Shaping an antibody to fit a Haloprofundus MmcQ/YjbR protein

How does an antibody hold a surface where acidic side chains lie beside exposed aromatic rings and loop backbone? Charged and polar groups need partners to replace the water they lose on binding, while rings need close packing. That is the problem posed by a site on the MmcQ/YjbR family DNA-binding protein from Haloprofundus.

The target sequence, which may be one domain of the protein, is: MVYPSAERSGRLSEAFENLVLSWPGVRISHRNGYATYCVGDRPFAVVDGMRLALTDLTSEAREALEKEWFADPFRGETGIVETWATVCISPDELESLLPFVRRSYEMARGVEW

The starting antibody Fv is: VH: DVQLQESGPGLVKPSQSLSLTCTVTGYSITSGMFWNWIRQFPGNKLEWMGYISYSGSTSYNPSLKSRISITRDTSKNQFFLQLNSVTTEDTATYYCAILRNRSNYWGQGTLVTVSA VL: DIVLTQSPTIMSVSPGEKVTLTCSASSSVNNNLLYWYQQKPGSSPKVWIYSTSNLASGVPARFSGSGSGTSYSLTISSMEAEDAASYFCLQTEDLPRTFGGGTKLELK

Predicted starting complex, target first:
């Protein structure tokens, strides 16, 4: 029996996976050491420890998120991604971000509005 | 420009229940966020009491679990604290608040004194 | 519960001096989920530093924060009269949320 990969052991990533895995077309891939959540070829979220980055928000949605949370650009190994709105949360707080997670997901699916 | 304001009796007798209302304006309590009750004792110590989420889920401090209830009335955009069987050790300033957001979304606080 | 300990309860500091406030955790806290609040008499607490080291909006640059694991600090590079307040750390990694006991910072 193969032991589960260490990258599956994060408390936030486990909670996030449980939240979104049932959504149509969602798959998980690992890019640059981060758990990346995609629909098709487009990522909509990245989880790293207690950081959640929403990678496909419009500027309007990102501005709305920033009014309710401390949201910052994503700081990765190779630089800052200004358009990835990143919040630090514990798993019990994930529910409050659901509207924004859904917006990123729908944009990645190709829903235009 | 979310605003929170506590209201309720400032004096409660021992063994009775403490009941407070938080009135929220500028944001619907069903639209998002976690709506918390926090108290501050004489001597300044802060204690998180619990929350009710925008979806109606609750979580309570285990130290208060058998005595605390947090409920809401979405039609009035209000949420409530009930603390049963109070003692003088429950004397504190009570706040309703949203934690960890960009703006300061705490109410002004209301002092509740538990005294015979 | 994660217990946050802040000592001393009161600290008096002269204008212009460097201030270091400490917050010790009973178990490791992800430093993205450690916060500092400032409170002045008659007012509710205000978030001052989020995720250990990021200043909230409007917080003067003389403030900084650092730490990881069980040891955290808030530093004021040069004490100003307006910095006199109570400071609390908060962890949000686990339920229940817990605050430190606070340090009242006074101007000498």
């Amino acid at each position: 029996m193969v032991y589960p990969s260490a990258e599956r052991s994060g408390r936030l990533s486990e909670a996030f996976e449980n939240l979104v895995l049932s959504w149509p077309g969602v798959r998980i891939s690992h890019r640059n050491g981060y758990a990346t959540y995609c629909v098709g070829d487009r990522p909509f979220a990245v989880v790293d420890g207690m950081r959640l980055a929403l990678t496909d928000l419009t500027s309007e949605a990102r501005e709305a998120l920033e009014k309710e949370w401390f949201a910052d650009p994503f700081r990765g190994e190779t630089g800052i991604v200004e358009t990835w709105a990143t919040v630090c949360i514990s798993p019990d707080e994930l529910e409050s971000l659901l509207p924004f997670v859904r917006r990123s997901y729908e944009m990645a699916r190709g829903v235009e509005w | 420009d979310v605003q929170l304001q506590e209201s309720g009796p400032g004096l409660v007798k021992p063994s009775q229940s403490l009941s407070l209302t938080c009135t929220v304006t500028g944001y619907s309590i069903t639209s998002g966020m976690f709506w918390n009750w926090i108290r501050q004792f004489p001597g300044n110590k802060l204690e998180w009491m619990g929350y009710i989420s925008y979806s109606g889920s609750t979580s309570y401090n285990p130290s208060l679990k058998s005595r605390i209830s947090i409920t809401r009335d979405t039609s009035k955009n209000q949420f409530f604290l009930q603390l049963n069987s109070v003692t003088t050790e429950d004397t504190a300033t009570y706040y309703c608040a949203i934690l960890r957001n960009r703006s300061n979304y705490w109410g002004q606080g209301t002092l509740v004194t538990v005294s015979a | 519960d994660i217990v946050l300990t802040q000592s001393p309860t009161i600290m008096s500091v002269s204008p212009g001096e460097k201030v270091t406030l400490t917050c010790s955790a009973s178990s490791s806290v992800n430093n993205n989920l450690l916060y500092w609040y400032q409170q002045k008499p008659g007012s509710s607490p205000k978030v001052w530093i989020y995720s250990t080291s990021n200043l909230a909006s409007g917080v003067p640059a003389r403030f900084s924060g650092s730490g990881s694991g069980t040891s955290y600090s808030l530093t004021i590079s040069s004490m100003e009269a307006e910095d006199a307040a109570s400071y609390f750390c908060l962890q949000t990694e686990d339920l229940p949320r817990t605050f430190g006991g606070g340090t009242k910072l006074e101007l000498k």

Nothing here is measured: the structures and all effects on binding are a prediction model's guesses, though presumably sensible ones. Numbering is sequential along each chain and follows no antibody scheme. Antibody residues are marked heavy or light, and each design makes its swaps in the incumbent, the best design so far.

Design 1. What does heavy R100G do? Heavy Arg100, in CDR-H3, forms a salt bridge with target Glu93 and a hydrogen bond to the backbone of target Cys88.

Result: Predicted affinity rises, and this design becomes the incumbent. Gly100 gives up both bonds and only grazes target Phe70. The contacts do not explain the gain; perhaps a smaller, more flexible residue relieves strain in the loop.

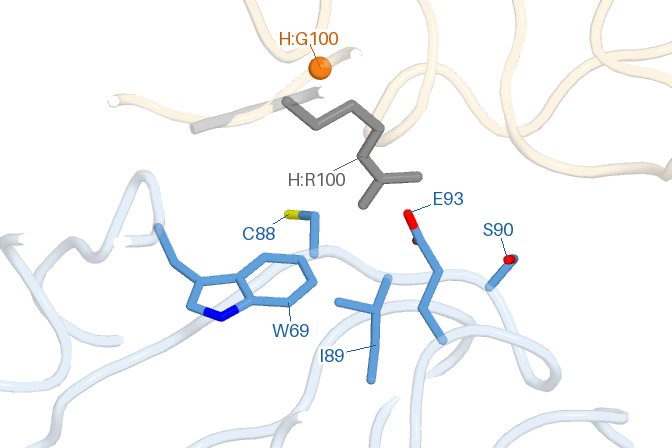
Heavy R100G, with the old side chain in gray, the new residue in orange and target Trp69, Cys88, Ile89, Ser90 and Glu93 in blue. These views use one predicted model apiece and draw its polar contacts as dashes; the text follows the consensus of the predictions, so the two can differ.

Design 2. Neither heavy Gly32 in CDR-H1 nor heavy Ser103 in CDR-H3 keeps a steady contact with the target. How does heavy G32S + S103P fare?

Result: It is superior by the score, and both swaps are carried forward. Ser32 hydrogen-bonds to target Glu68 and rests against target Ser96, while Pro103 lies against target Glu68, Trp69 and Phe70. Heavy Asn101 gains hydrogen bonds to the target backbone at Phe70 and Cys88, although heavy Arg102 loses one at target Glu66. Proline may hold the loop in a shape that fits, but the two swaps cannot be credited separately.

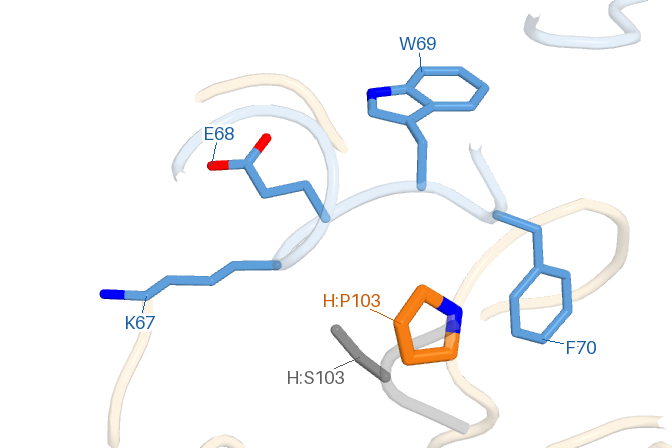
Heavy S103P beside target Lys67, Glu68, Trp69 and Phe70.

Design 3. What follows from heavy N101I + P103Y? Heavy Asn101 bonds to the target backbone at Phe70 and Cys88, and heavy Pro103 covers target Glu68, Trp69 and Phe70.

Result: Predicted affinity falls sharply, and the incumbent stays. The antibody can no longer be placed reliably, so there are no new contacts to read. The bulkier pair may crowd or reshape the loop, and either swap could be responsible.

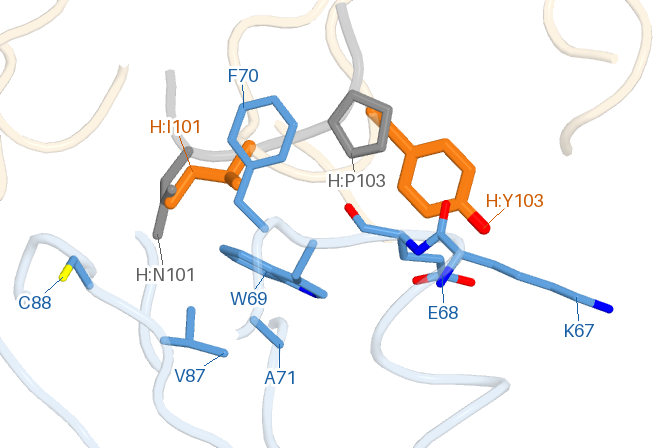
Heavy N101I + P103Y laid onto the incumbent's pose, near target Glu68, Trp69, Phe70 and Cys88.

Design 4. Light Ser51 in CDR-L2 just brushes target Cys88, and light Asp94 in CDR-L3 forms salt bridges with target Arg8 and Arg11. What is the effect of light S51N + D94N?

Result: The pair is predicted to be neutral and is not kept. Asn51 settles against target Cys88, and Asn94 replaces the salt bridges with a hydrogen bond to target Arg11. Either those charge pairs are worth little, as is common near solvent, or the new packing offsets their loss.

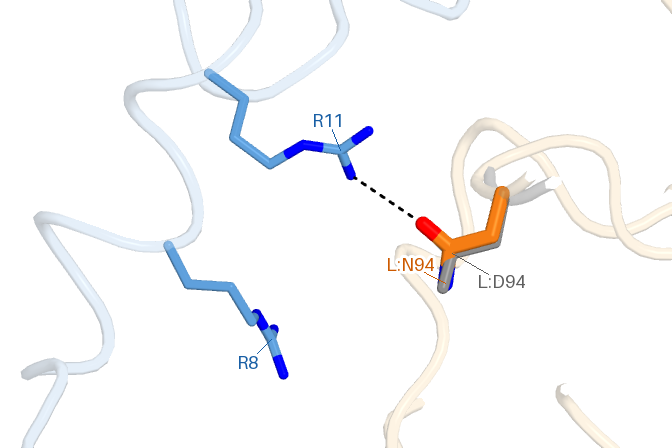
Light D94N with target Arg8 and Arg11.

Design 5. How does light N32L + Y50N compare with the incumbent? Light Asn32 in CDR-L1 touches target Arg51 and Cys88. Light Tyr50, a framework residue, lies against target Phe70 and Asp72 and hydrogen-bonds to the latter.

Result: The predicted effect is negative, and the swaps are dropped. Leu32 keeps the same neighbours. Asn50 still reaches target Phe70 but loses Asp72, and heavy Pro103 slips off target Trp69. Losing the tyrosine's ring and hydroxyl is a plausible cause, though that swap is not tested alone.

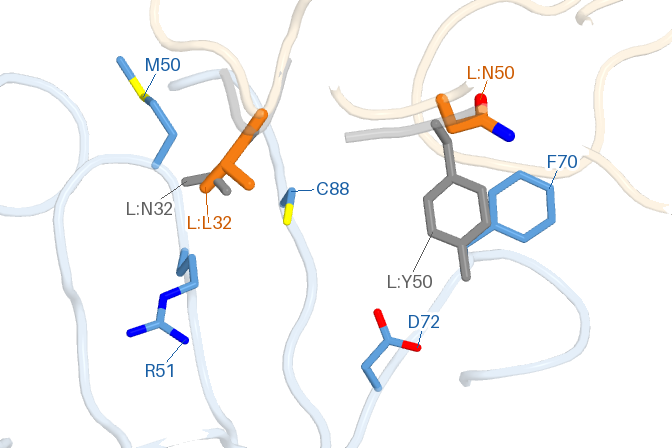
Light N32L + Y50N among target Met50, Arg51, Phe70, Asp72 and Cys88.

Design 6. Light Asn32 sits against target Arg51 and Cys88, while light Arg97 in CDR-L3 hydrogen-bonds to target Ser90 and pairs with target Asp92 and Glu93. Where does light N32D + R97K lead?

Result: Predicted affinity is about unchanged, so the incumbent remains. Asp32 adds a salt bridge to target Arg51, whereas Lys97 retains only the one to target Glu93. Lysine spans several partners less readily than arginine, so a gain and a loss may cancel.

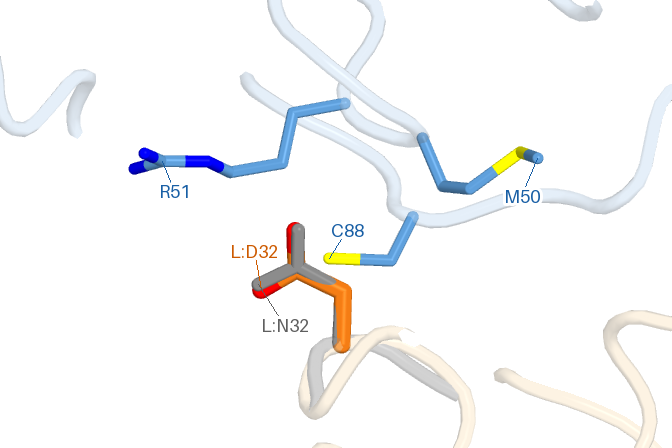
Light N32D beside target Met50, Arg51 and Cys88.

Design 7. What happens with heavy N101S? Heavy Asn101 touches target Phe70 and Cys88 and bonds to the backbone of each.

Result: The design is level by the score and is not adopted. Ser101 keeps the backbone-to-backbone bond with target Phe70, loses Cys88 and touches Trp69, while heavy Arg102 gains a salt bridge to target Glu68. A bond between backbones needs no particular side chain, which may be why a small polar replacement is tolerated.

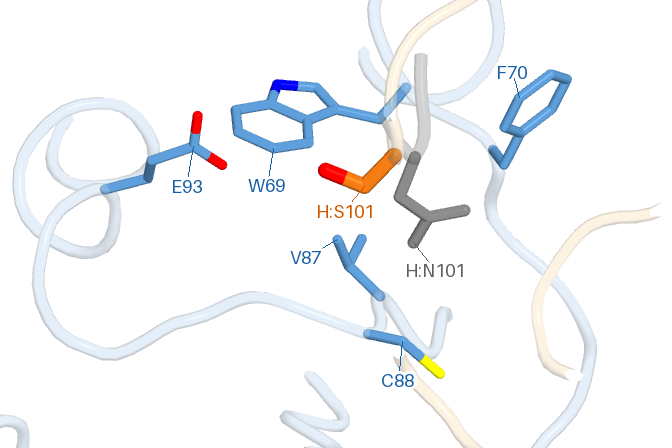
Heavy N101S with target Trp69, Phe70, Val87, Cys88 and Glu93.

Design 8. Heavy Pro103 rests on target Glu68, Trp69 and Phe70, and light Thr92 in CDR-L3 scarcely reaches target Ser90. What comes of heavy P103I + light T92K?

Result: The pair is predicted to be strongly deleterious and is discarded. No trustworthy arrangement of the complex emerges. Design 3 also removes the proline and ends the same way, suggesting that its rigid ring matters, but in each case the accompanying swap could be at fault.

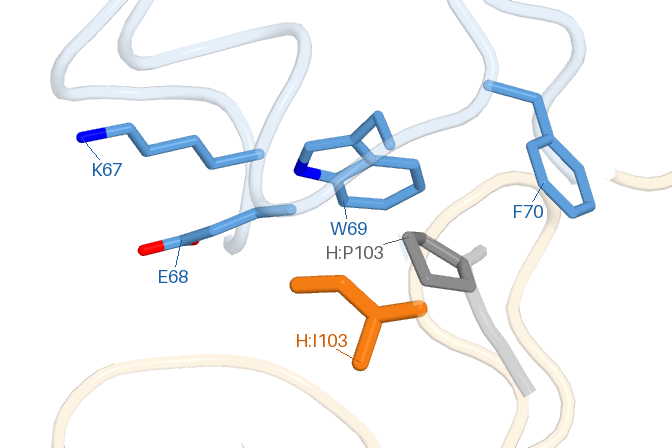
Heavy P103I laid onto the incumbent's pose, beside target Lys67, Glu68, Trp69 and Phe70.

Design 9. How does the interface respond to heavy S32R + Y51N? Heavy Ser32 hydrogen-bonds to target Glu68 and touches Ser96, and heavy Tyr51 in CDR-H2 hydrogen-bonds to target Asp92.

Result: The predicted effect is neutral, and neither swap is retained. Arg32 forms a salt bridge with target Glu68 and lies along target Ser96 and Pro99, while Asn51 has no lasting contact. The changes may balance, or neither may matter much.

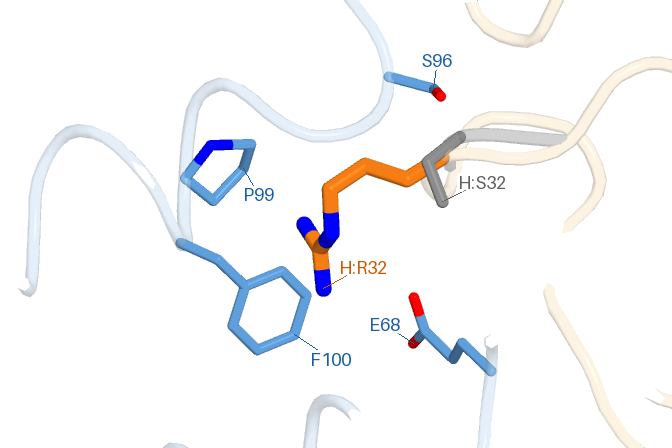
Heavy S32R near target Glu68, Ser96, Pro99 and Phe100.

Design 10. Heavy Phe34 in CDR-H1 leans on target Glu93. What does adding a hydroxyl through heavy F34Y do?

Result: Predicted affinity holds about steady, and phenylalanine stays. Tyr34 keeps the packing and bonds to the backbone of target Asp92, but light Glu93 loses its backbone hydrogen bond to target Arg11. A new hydrogen bond often just replaces one to water, which may limit its worth here.

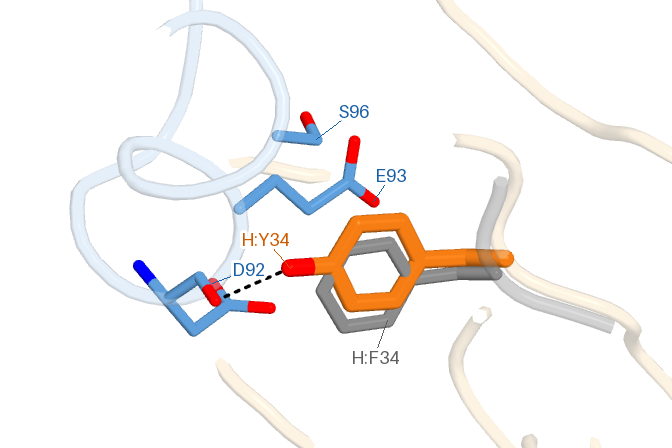
Heavy F34Y beside target Asp92, Glu93 and Ser96.

Design 11. What about heavy S32H, which puts a ring where serine bonds to target Glu68 and touches target Ser96?

Result: This swap is predicted to be neutral and is left behind. His32 contacts target Glu68, Ser96 and Pro99 without the hydrogen bond. Together with design 9, this suggests a roomy position that accepts varied polar side chains.

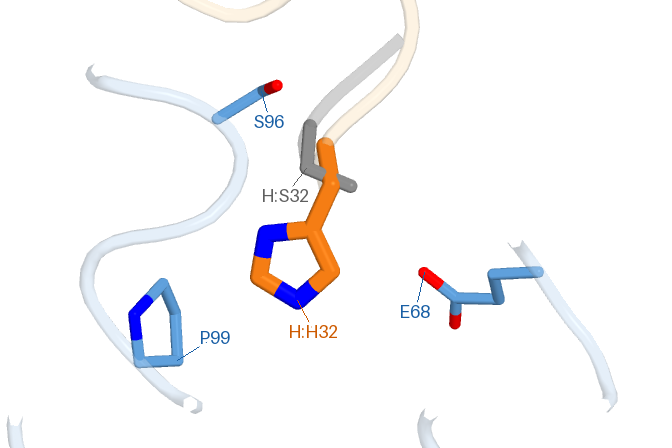
Heavy S32H with target Glu68, Ser96 and Pro99.

Design 12. Light Asn32 touches target Arg51 and Cys88, and light Asp94 pairs with target Arg8 and Arg11. How does light N32Y + D94S turn out?

Result: It is far inferior by the score, and the incumbent stands. Tyr32 keeps the old neighbours, reaches target Met50 and hydrogen-bonds to target Arg51, but Ser94 loses steady contact with the target. Charge loss alone is an unlikely explanation, since design 4 tolerates asparagine there. Losing the link to Arg11 from that position, or accommodating a bulky tyrosine, may be costly.

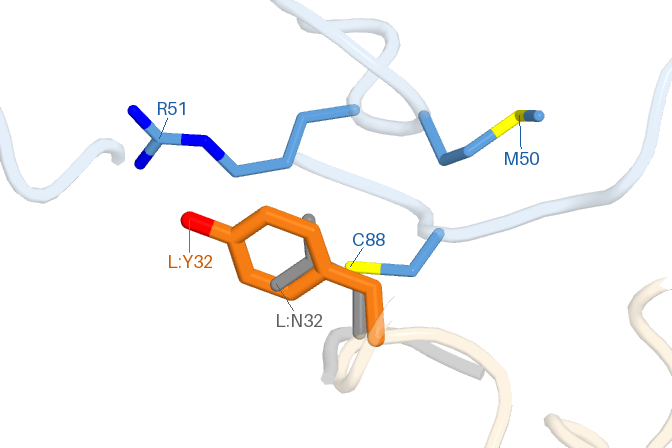
Light N32Y beside target Met50, Arg51 and Cys88.

Design 13. What is the effect of heavy R102I? In the incumbent, heavy Arg102 lies against target Trp69 and hydrogen-bonds to target Ser96.

Result: Predicted affinity falls, so arginine is kept. Ile102 touches only target Glu68, and heavy Ser32 loses its bond to that residue. A long, positive side chain probably suits a tryptophan among acids better than a short, branched hydrocarbon does.

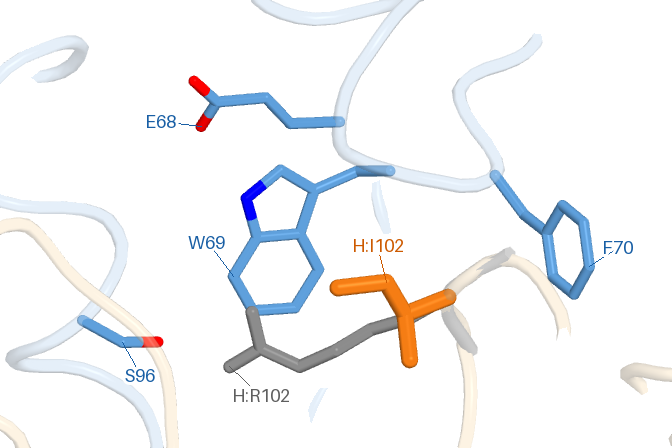
Heavy R102I among target Glu68, Trp69, Phe70 and Ser96.

Design 14. Heavy Tyr54 in CDR-H2 rests on target Glu95 and Ser96, and heavy Asn101 bonds to the target backbone at Phe70 and Cys88. What does heavy Y54F + N101S bring?

Result: The predicted effect is positive, making this the incumbent. Phe54 keeps the tyrosine's contacts. Ser101 touches target Trp69 and here bonds to the backbone of both Phe70 and Cys88, while heavy Arg102 gains a salt bridge to target Glu68. Because N101S alone is neutral, the gain appears to need Y54F, by itself or together with the serine. Removing a hydroxyl with no target partner may make the ring cheaper to bury.

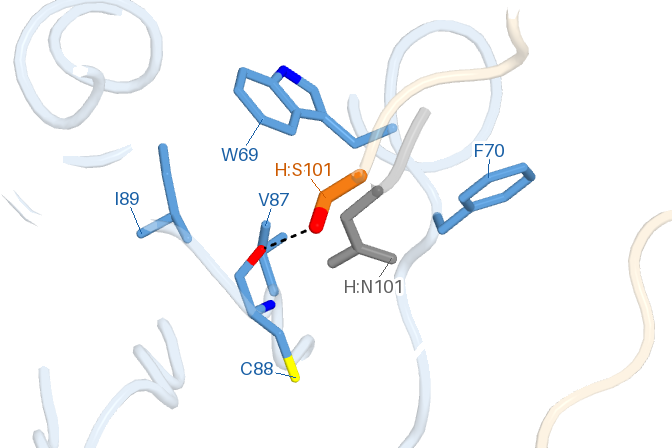
Heavy N101S with target Trp69, Phe70, Val87, Cys88 and Ile89.

Design 15. How does light Y35L fare? Light Tyr35, in CDR-L1, has no persistent contact with the target.

Result: The design roughly ties by the score, and the incumbent is retained. Leu35 also stays clear of the target. Contacts shift elsewhere: heavy Met33 meets target Glu68 and light Asp94 pairs with target Arg8, while heavy Ser101 loses target Trp69 and Cys88 and heavy Arg102 loses its salt bridge. These shifts may offset one another.

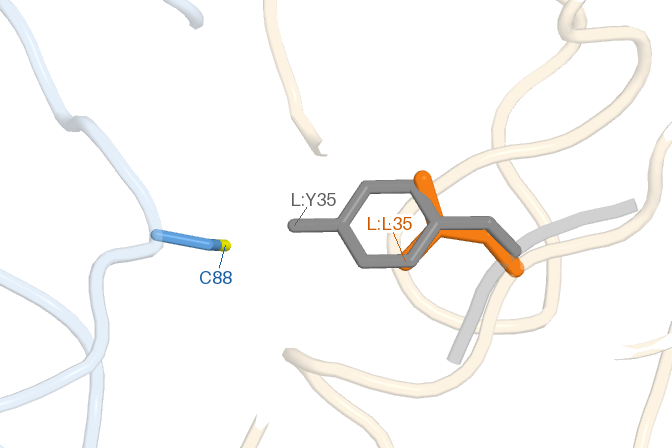
Light Y35L with target Cys88.

The best design overall is design 14, which carries heavy G32S + Y54F + R100G + N101S + S103P and an unchanged light chain. It is far superior to the start by the score, and its interface is predicted with confidence.

Its sequence is: VH: DVQLQESGPGLVKPSQSLSLTCTVTGYSITSSMFWNWIRQFPGNKLEWMGYISFSGSTSYNPSLKSRISITRDTSKNQFFLQLNSVTTEDTATYYCAILGSRPNYWGQGTLVTVSA VL: DIVLTQSPTIMSVSPGEKVTLTCSASSSVNNNLLYWYQQKPGSSPKVWIYSTSNLASGVPARFSGSGSGTSYSLTISSMEAEDAASYFCLQTEDLPRTFGGGTKLELK

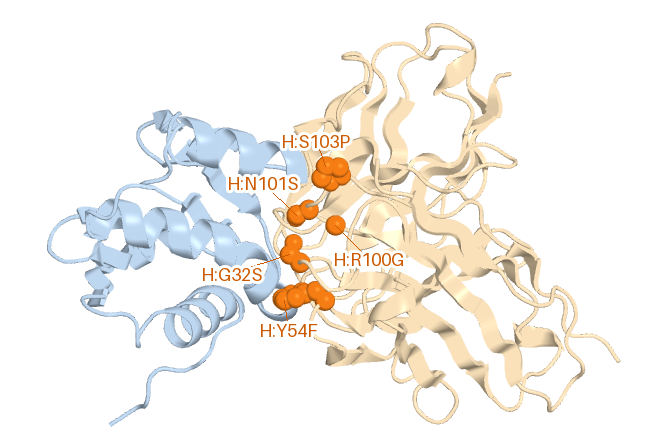
The whole final complex, with the target in pale blue, the antibody in pale orange and the side chains that differ from the start as orange spheres.

What, then, does this target want? The predictions favor a CDR-H3 that fits closely against target Glu68, Trp69 and Phe70. That means glycine at heavy 100, a small polar residue at heavy 101 to meet the target backbone, arginine at heavy 102 to serve both acid and ring, and probably proline at heavy 103. Aromatic rings at heavy 34 and 54 cover target Glu93, Glu95 and Ser96, with phenylalanine favored at 54 alongside heavy Ser101. Heavy 32 accepts serine, histidine or arginine.

On the light chain, the favored design keeps Leu33 against target Met50 and Cys88 through Ser90, and Tyr50 against target Phe70 and Asp72. Light Arg97 meets target Asp92 and Glu93, while light Glu93 and an aspartate or asparagine at light 94 reach target Arg11.

The predictions argue against isoleucine at heavy 102. With less certainty, since these swaps come in pairs, they also argue against replacing heavy Pro103, shrinking light Tyr50, or combining a bulky light 32 with a short light 94. An added hydrogen bond or salt bridge does not reliably raise predicted affinity here, and the fit of the loop appears to count for more.